The binder covered a patch of a response regulator receiver protein where a helix and the loop after it lay beside a glycine-rich stretch leading into another helix. One side offered nonpolar side chains bordered by charged ones, and the other offered exposed backbone for hydrogen bonding.

Target sequence: MQTIILYIGRDTEITVVMNRLLNARPEWKGICVCLDEEAVAICKAQHIDLVLLGNGIDHEAEKALKVSLLELRPGLKIIQHYGGGSGLLYGEIMTALHQV

The binder was an antibody Fv with this starting sequence: VH: QVQLQESGPGLVKPSQTLSLTCSFSGFSLSTSLSGVGWIRQPSGKGLEWLAHIWSRDNKSYNPSLKSRLTISKDTSKNQVSLKITSVTAADTAVYFCARANELQDHIDSWGQGTLVTVSS VL: DIQMTQSTSSLSASVGDRVTITCRASQSIYDYLNWYQQKPGKAVKLLIYWASTLQSGVPSRFSGSGSGTDYTLTISSLQQEDFATYFCQQHSILPLTFGQGTKLEIK

The two are predicted to dock like this:
Amino acid sequence: MQTIILYIGRDTEITVVMNRLLNARPEWKGICVCLDEEAVAICKAQHIDLVLLGNGIDHEAEKALKVSLLELRPGLKIIQHYGGGSGLLYGEIMTALHQV
Amino acid sequence: QVQLQESGPGLVKPSQTLSLTCSFSGFSLSTSLSGVGWIRQPSGKGLEWLAHIWSRDNKSYNPSLKSRLTISKDTSKNQVSLKITSVTAADTAVYFCARANELQDHIDSWGQGTLVTVSS
Amino acid sequence: DIQMTQSTSSLSASVGDRVTITCRASQSIYDYLNWYQQKPGKAVKLLIYWASTLQSGVPSRFSGSGSGTDYTLTISSLQQEDFATYFCQQHSILPLTFGQGTKLEIK
């Protein structure tokens, strides 16, 4: 079925672009949030195949978020996405999904 | 407003390293919304994308050329550089630098291009 | 790599004509397609992005359409300044790839 991808960011304009990119392909379903508590709530309520940590998340927030998400969903795949357009995003996602 | 200008050596001998500089104004690579890329056009042929660099120093390269390419930036000088090692006649082209816009996910401003000829 | 094909390399037309330029991708690109205009001695100009969105400052006689693998640039009433070479470009999957171009010439 669809691969479910959660993007966690800080900038609303970037988040709008990410929502378009993650929902353009029929094999993907993208969920985009700017608040870490929303991200945690989503991971608690449903299955997520991949989490993207966006630009602007400081180091301490990133550590806390990874701990919280992995406690809820052990084995959850979490990668960083620093931007770079739709083609780089595709490659990063496909690499992450193929890792064991 | 946004302007990009390429500078390069004009003539390079085979096996040497080609160095190109893009000087730009009207935007900065200190934001996460802009990037600079390099595209080339051999005479009478199509456009070939080479590389992009973005404000967070993230980079992407054309995989067919990746082993020979290095892109870097100097944010304080508003410059982006591209190096191509071990050049051959196949690297003869007009080289363009261009601004990439992350919000629109496209290349929205191009330089005029600079011709580089690889000849013995 | 995604190959972009513009089947027509050269096209002759007169001022006032409706002109259509086509572009085909070797696989679906989900509207991740841009159109560019290139004139000798001028910087390349972005016309259309995301298949159909008109870039700011581009005349409304330019439009883009298509989906999947087949995309079209249309000039509704050709003007003297529109004689140029037109390229499509996909950004769905790296490397970024361009069509070989369609040169629009005065008949």

Residues are numbered sequentially along each chain. All structures, and all gains, losses and neutral results, were computed rather than measured.

At the start, heavy-chain L103 lay against target E13, I14 and V17, while light-chain Y30, Y32 and W50 covered target R20, L21 and A24 to P26. Heavy-chain W54, N58, E102 and D105 and light-chain H91 and L94 lined the target segment from G83 to L88.

## Heavy-chain D105R and light-chain I93T

The first mutant replaced heavy-chain D105 with arginine and light-chain I93 with threonine. The aspartate, in CDR-H3, had touched target G85 and hydrogen-bonded to the backbone and side chain of target S86. The isoleucine, in CDR-L3, had rested on target Y90. Computed binding went down sharply, and no reliable pose emerged. Arginine probably could not replace a compact hydrogen-bond acceptor, though either substitution may have contributed.

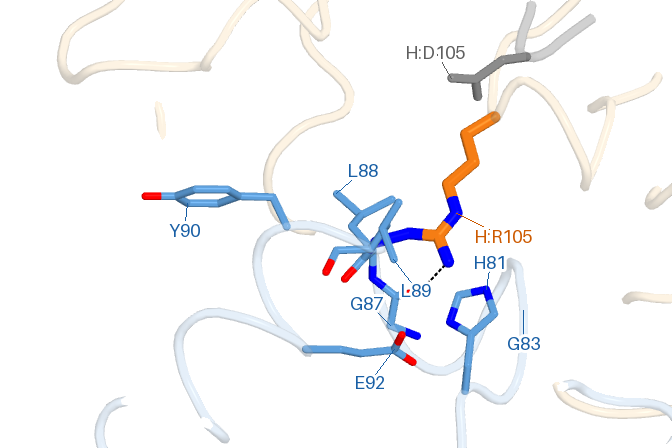
Heavy-chain D105R, with the old side chain in gray, the new one in orange and target residues, including G83, G87 and L88, in blue. These views use one predicted model apiece and draw its polar contacts as dashes; the discussion ignores those that don't recur across predictions.

## Light-chain Y30E

In CDR-L1, glutamate replaced light-chain Y30, which had lain against target R25 and P26. The predicted loss was large. The complex could not be modelled with confidence, but a likely reading is that this loop needed a broad ring against it more than a charge opposite its arginine.

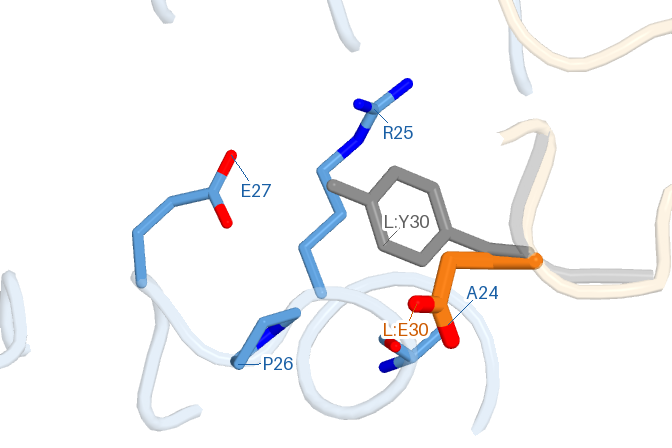
Light-chain Y30E, laid onto the earlier design's pose beside target A24, R25, P26 and E27.

## Heavy-chain W54L

Heavy-chain W54 of CDR-H2, which had covered target G84, became leucine. This mutant was a far poorer predicted binder than the start. Leucine reached target G83 and G84, while heavy-chain N58 lost its hydrogen bond to the target G83 backbone and leaned on target Y82. Glycine leaves its peptide planes exposed, and a flat indole probably fitted them better than a branched side chain.

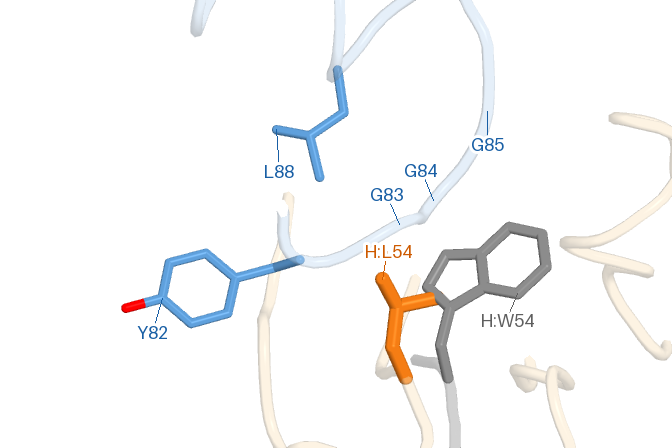
Heavy-chain W54L with target Y82 to G85 and L88.

## Heavy-chain L33K and N58Y

Lysine replaced heavy-chain L33, a CDR-H1 residue touching target I14, and tyrosine replaced heavy-chain N58, a CDR-H2 residue hydrogen-bonded to the backbone of target G83. Computed binding went up, making this the best design so far, and both substitutions were carried forward.

The lysine kept the contact with target I14 and added a salt bridge to target D11, a suitable role for a hydrocarbon stem with a charged tip. The tyrosine hydrogen-bonded to the backbone of target Y82 and lay against target Y82, G84 and L88. Heavy-chain E102 and L103 also gained backbone hydrogen bonds along target G84 to S86, although L103 left target E13 and heavy-chain D105 left the side chain of target S86. The gain could not be assigned to either substitution alone.

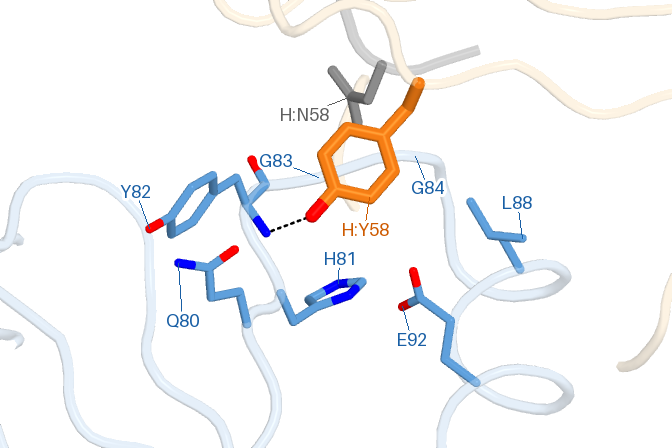
Heavy-chain N58Y with target residues including Y82, G83, G84 and L88.

## Heavy-chain D105R

Arginine alone now replaced heavy-chain D105, which in this design touched target G85 and hydrogen-bonded to the backbone of target S86 and G87. A large predicted loss followed, with no dependable pose. Backbone NH groups at the start of a helix commonly favor a carboxylate, so a long cation was probably mismatched in both size and charge.

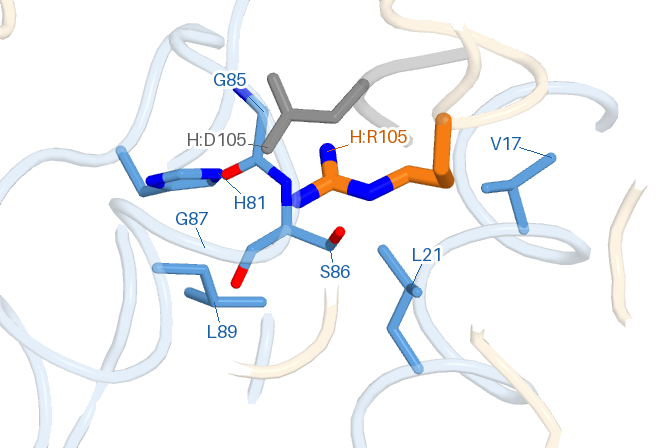
Heavy-chain D105R, superimposed on the earlier design's pose near target G85, S86 and G87.

## Heavy-chain Y58F and light-chain Y30D

Heavy-chain Y58F removed the hydroxyl from a residue contacting target Y82, G84 and L88, and light-chain Y30D removed the ring over target A24, R25 and P26. Computed binding fell far below that of the best design so far. The phenylalanine touched target G83, G84 and L88 but made no hydrogen bond to target Y82, and the backbone bonds from heavy-chain E102 and L103 disappeared. The aspartate traded the ring's packing for a salt bridge to target R25. The resemblance to light-chain Y30E suggested that this trade was costly, though it was not tested alone.

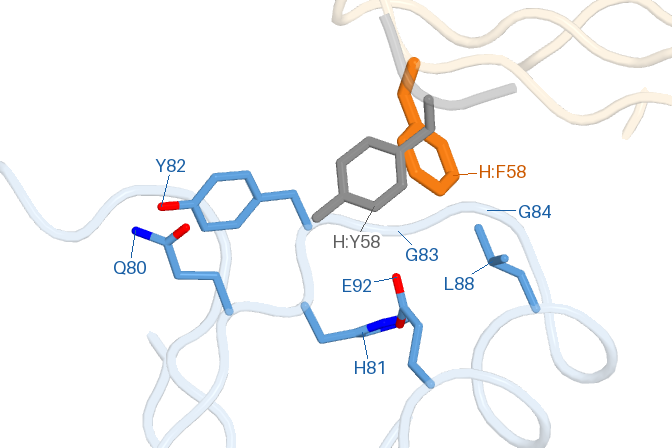
Heavy-chain Y58F among target residues including Y82, G84 and L88.

## Heavy-chain D105Y

Tyrosine took the place of heavy-chain D105, the backbone partner of target S86 and G87. The result was a much poorer predicted binder. Its placement was uncertain, but a bulky neutral ring plausibly could not do the carboxylate's job.

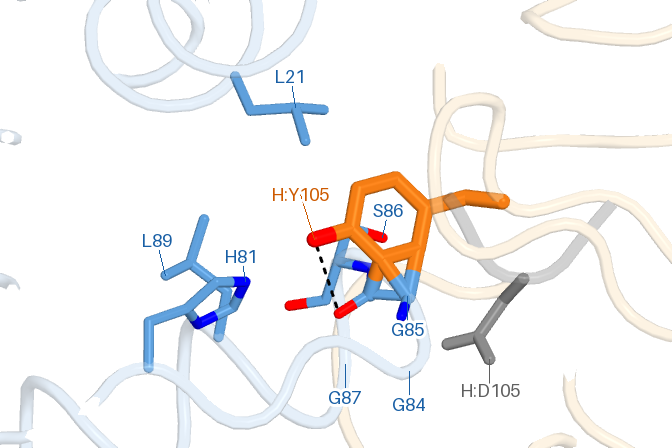
Heavy-chain D105Y with target residues including L21 and G84 to G87.

## Heavy-chain D105T and light-chain S92K

The same heavy-chain aspartate became threonine, while lysine replaced light-chain S92 of CDR-L3, whose backbone and side chain had hydrogen-bonded to target R25. Computed binding dropped steeply, and the model gave no trustworthy contacts. Loss of the carboxylate, repulsion between lysine and target R25, or both could have been responsible.

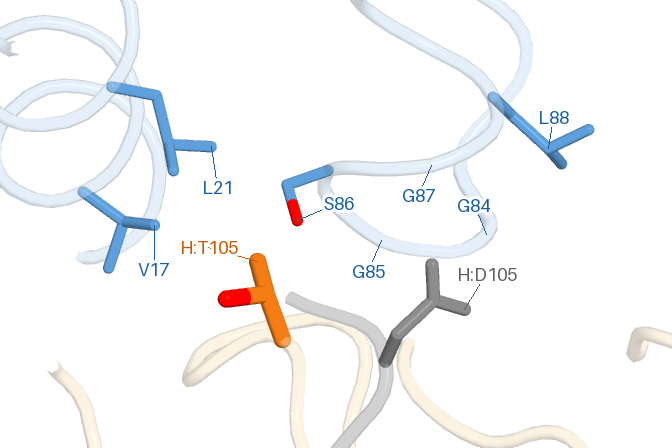
Heavy-chain D105T with target V17, L21 and G84 to L88.

## Heavy-chain Q104N and light-chain H91I

Heavy-chain Q104N shortened a CDR-H3 residue that touched target V17 and bonded through its backbone to target S86. Light-chain H91I altered a CDR-L3 residue hydrogen-bonded to target S86 and G87. Together they brought a large predicted loss.

The pose shifted, the asparagine made no lasting contact, and the isoleucine kept only the backbone bond to target G87. Heavy-chain R56 exchanged target N55 and Y82 for a salt bridge with target E62, and heavy-chain Y58 lost its hydrogen bond. Disruption of the polar network around target S86 was a likely cause, with each substitution's share unknown.

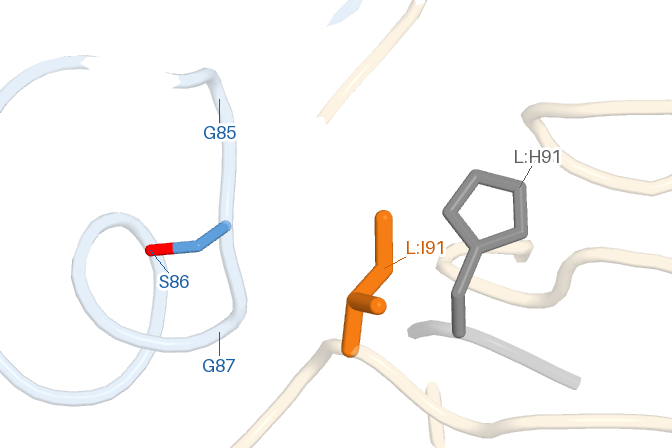
Light-chain H91I beside target G85, S86 and G87.

## Heavy-chain Y58N and D105R

Heavy-chain Y58, lying on target Y82, G84 and L88, reverted to asparagine, and heavy-chain D105, bonded to target S86 and G87, became arginine. Computed binding went down a long way. No pose was reliable enough to interpret, but D105R alone had already caused a large loss, so this mutant said little about the reversion.

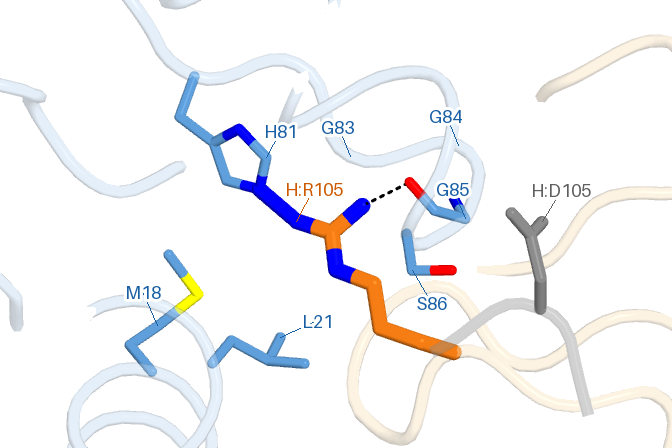
Heavy-chain D105R with target residues including L21 and G83 to S86.

## Heavy-chain H106S

Serine replaced heavy-chain H106, a CDR-H3 residue with no persistent contact with the target. This gave a predicted gain, and H106S joined L33K and N58Y in the best design so far.

The serine made no steady contact either. Elsewhere, heavy-chain D105 regained its hydrogen bond to the side chain of target S86, heavy-chain L103 returned to target E13, and heavy-chain R56 bonded to target Y82, while the backbone bonds from heavy-chain E102 and L103 were lost. The smaller residue may have let the loop settle differently, but the contacts did not clearly explain the gain.

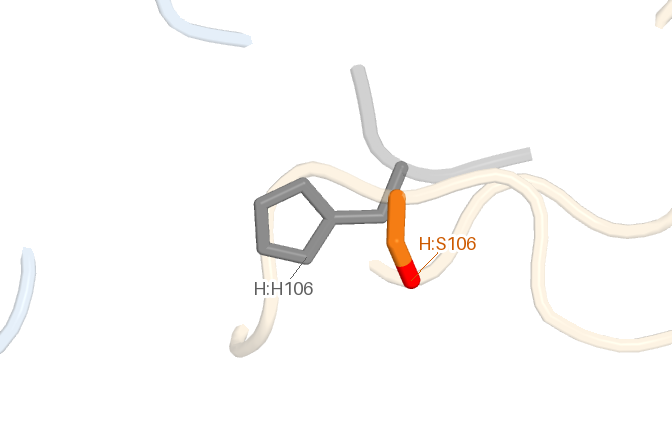
Heavy-chain H106S, with no target residue near enough to be drawn.

## Heavy-chain R56K

In CDR-H2, lysine replaced heavy-chain R56, which had hydrogen-bonded to target N55 and Y82 and rested on the latter. Computed binding was essentially unchanged, and arginine was retained. Lysine preserved everything except the hydrogen bond to target Y82, suggesting that this bond added little.

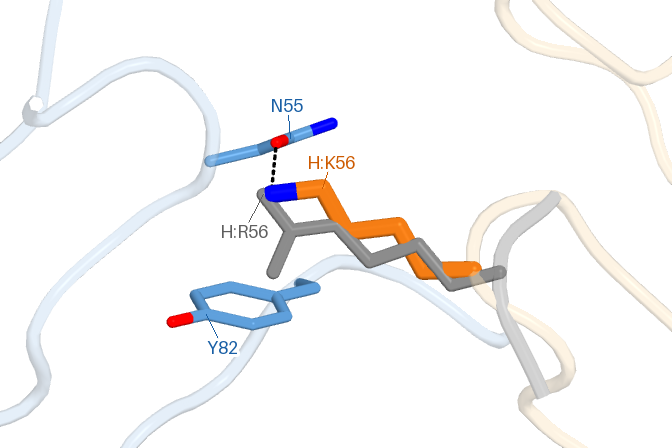
Heavy-chain R56K with target N55 and Y82.

## Heavy-chain S55N and light-chain L94W

Heavy-chain S55N enlarged a CDR-H2 residue that only grazed target N55, and light-chain L94W enlarged a CDR-L3 residue seated on target G87 and L88. The mutant was a poorer predicted binder. The new asparagine hydrogen-bonded to target N55, and the tryptophan kept leucine's contacts while adding a backbone bond to target G87. However, heavy-chain R56 moved from target Y82 toward target N55, and heavy-chain Y58 left target G83. The added bulk at either site may have disturbed its neighbors.

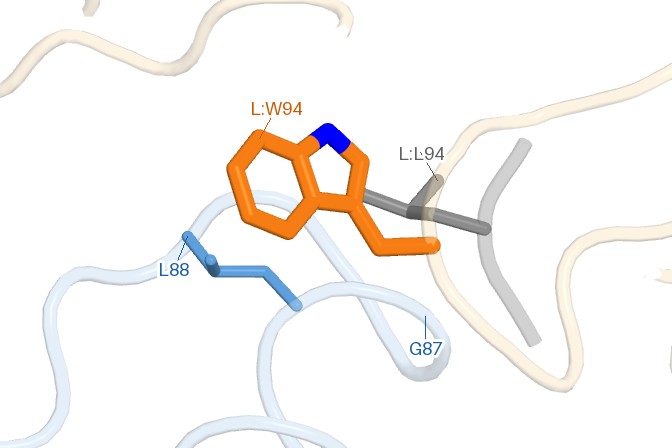
Light-chain L94W with target G87 and L88.

## Light-chain S92E

Light-chain S92, the hydrogen-bond partner of target R25, became glutamate. Computed binding held about level, so serine stayed. A salt bridge to target R25 replaced the earlier hydrogen bonds, apparently an even exchange, perhaps because pairing charges requires stripping water from them.

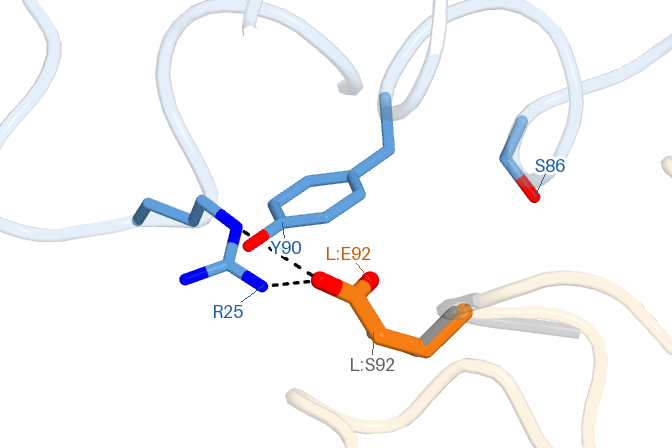
Light-chain S92E with target R25, S86 and Y90.

## Heavy-chain D105Y beside S106

Tyrosine again replaced heavy-chain D105, which now touched target G85 and bonded to both the backbone and side chain of target S86. The predicted loss was large. This time the ring could be placed, against target V17, L21, G85 and S86, but it made none of the aspartate's hydrogen bonds. Heavy-chain R56 also lost its bond to target Y82, and heavy-chain Y58 its contact with target G83. Wider nonpolar contact apparently could not compensate for the missing carboxylate.

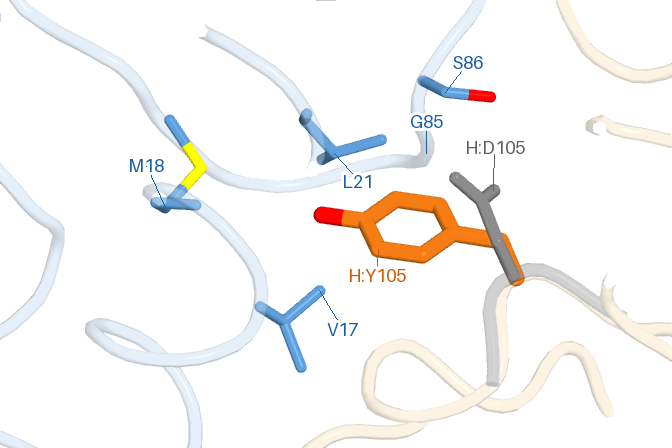
Heavy-chain D105Y with target V17, M18, L21, G85 and S86.

## Heavy-chain Y58I

Isoleucine replaced heavy-chain Y58, which by now lay on target Y82, G83 and L88 without a hydrogen bond. Computed binding went up, and the substitution was kept. Isoleucine touched only target Y82 and G83, while heavy-chain R56 lost its bond to target Y82 and heavy-chain D105 no longer touched target G85. These contacts did not account for the gain, although a compact nonpolar side chain may have fitted with less strain.

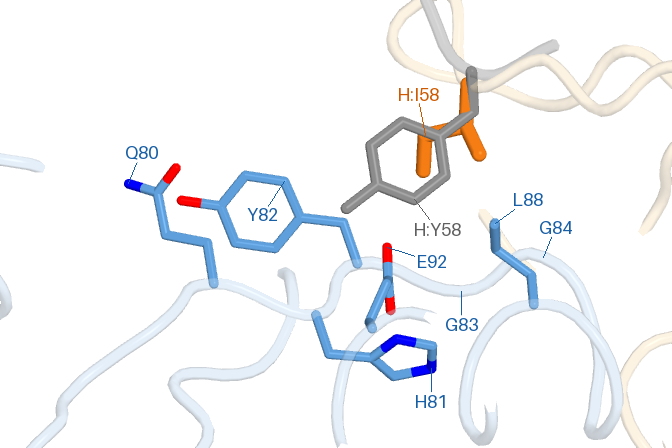
Heavy-chain Y58I with target residues including Y82, G83 and L88.

## The final design and the target's preferences

The best design overall carried heavy-chain L33K, N58I and H106S, and was a far better predicted binder than the start, with a confidently modelled interface.

Final sequence: VH: QVQLQESGPGLVKPSQTLSLTCSFSGFSLSTSKSGVGWIRQPSGKGLEWLAHIWSRDIKSYNPSLKSRLTISKDTSKNQVSLKITSVTAADTAVYFCARANELQDSIDSWGQGTLVTVSS VL: DIQMTQSTSSLSASVGDRVTITCRASQSIYDYLNWYQQKPGKAVKLLIYWASTLQSGVPSRFSGSGSGTDYTLTISSLQQEDFATYFCQQHSILPLTFGQGTKLEIK

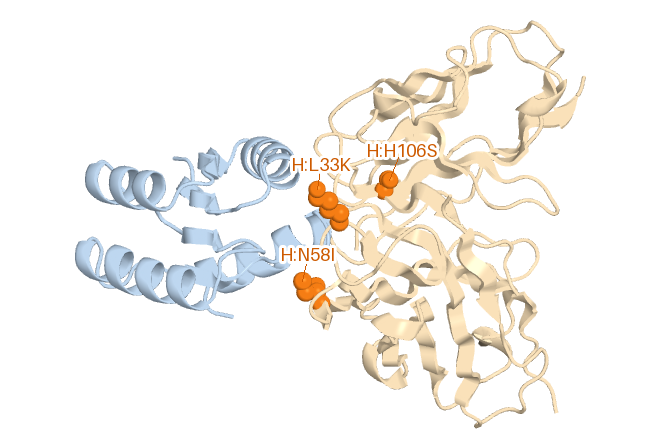
The whole final complex, with the target in pale blue, the binder in pale orange and the side chains that differ from the start as orange spheres.

The predictions favored a polar center around target S86 and G87, served by aspartate at heavy-chain 105 and, on less direct evidence, by light-chain H91 and heavy-chain Q104. On its flanks they favored aromatic rings, with heavy-chain W54 over target G84 and light-chain Y30 over target A24 to P26. They also preferred isoleucine at heavy-chain 58, against target Y82 and G83, and a small serine at heavy-chain 106. Lysine at heavy-chain 33, which finally paired with target D11 and E13, appeared well suited but was never tested alone.

Lysine at heavy-chain 56 and glutamate at light-chain 92 were tolerated. The predictions disfavored a bulky or positive residue at heavy-chain 105, an acid at light-chain 30, leucine at heavy-chain 54, and enlarging heavy-chain 55 and light-chain 94 together, even where such changes added new contacts.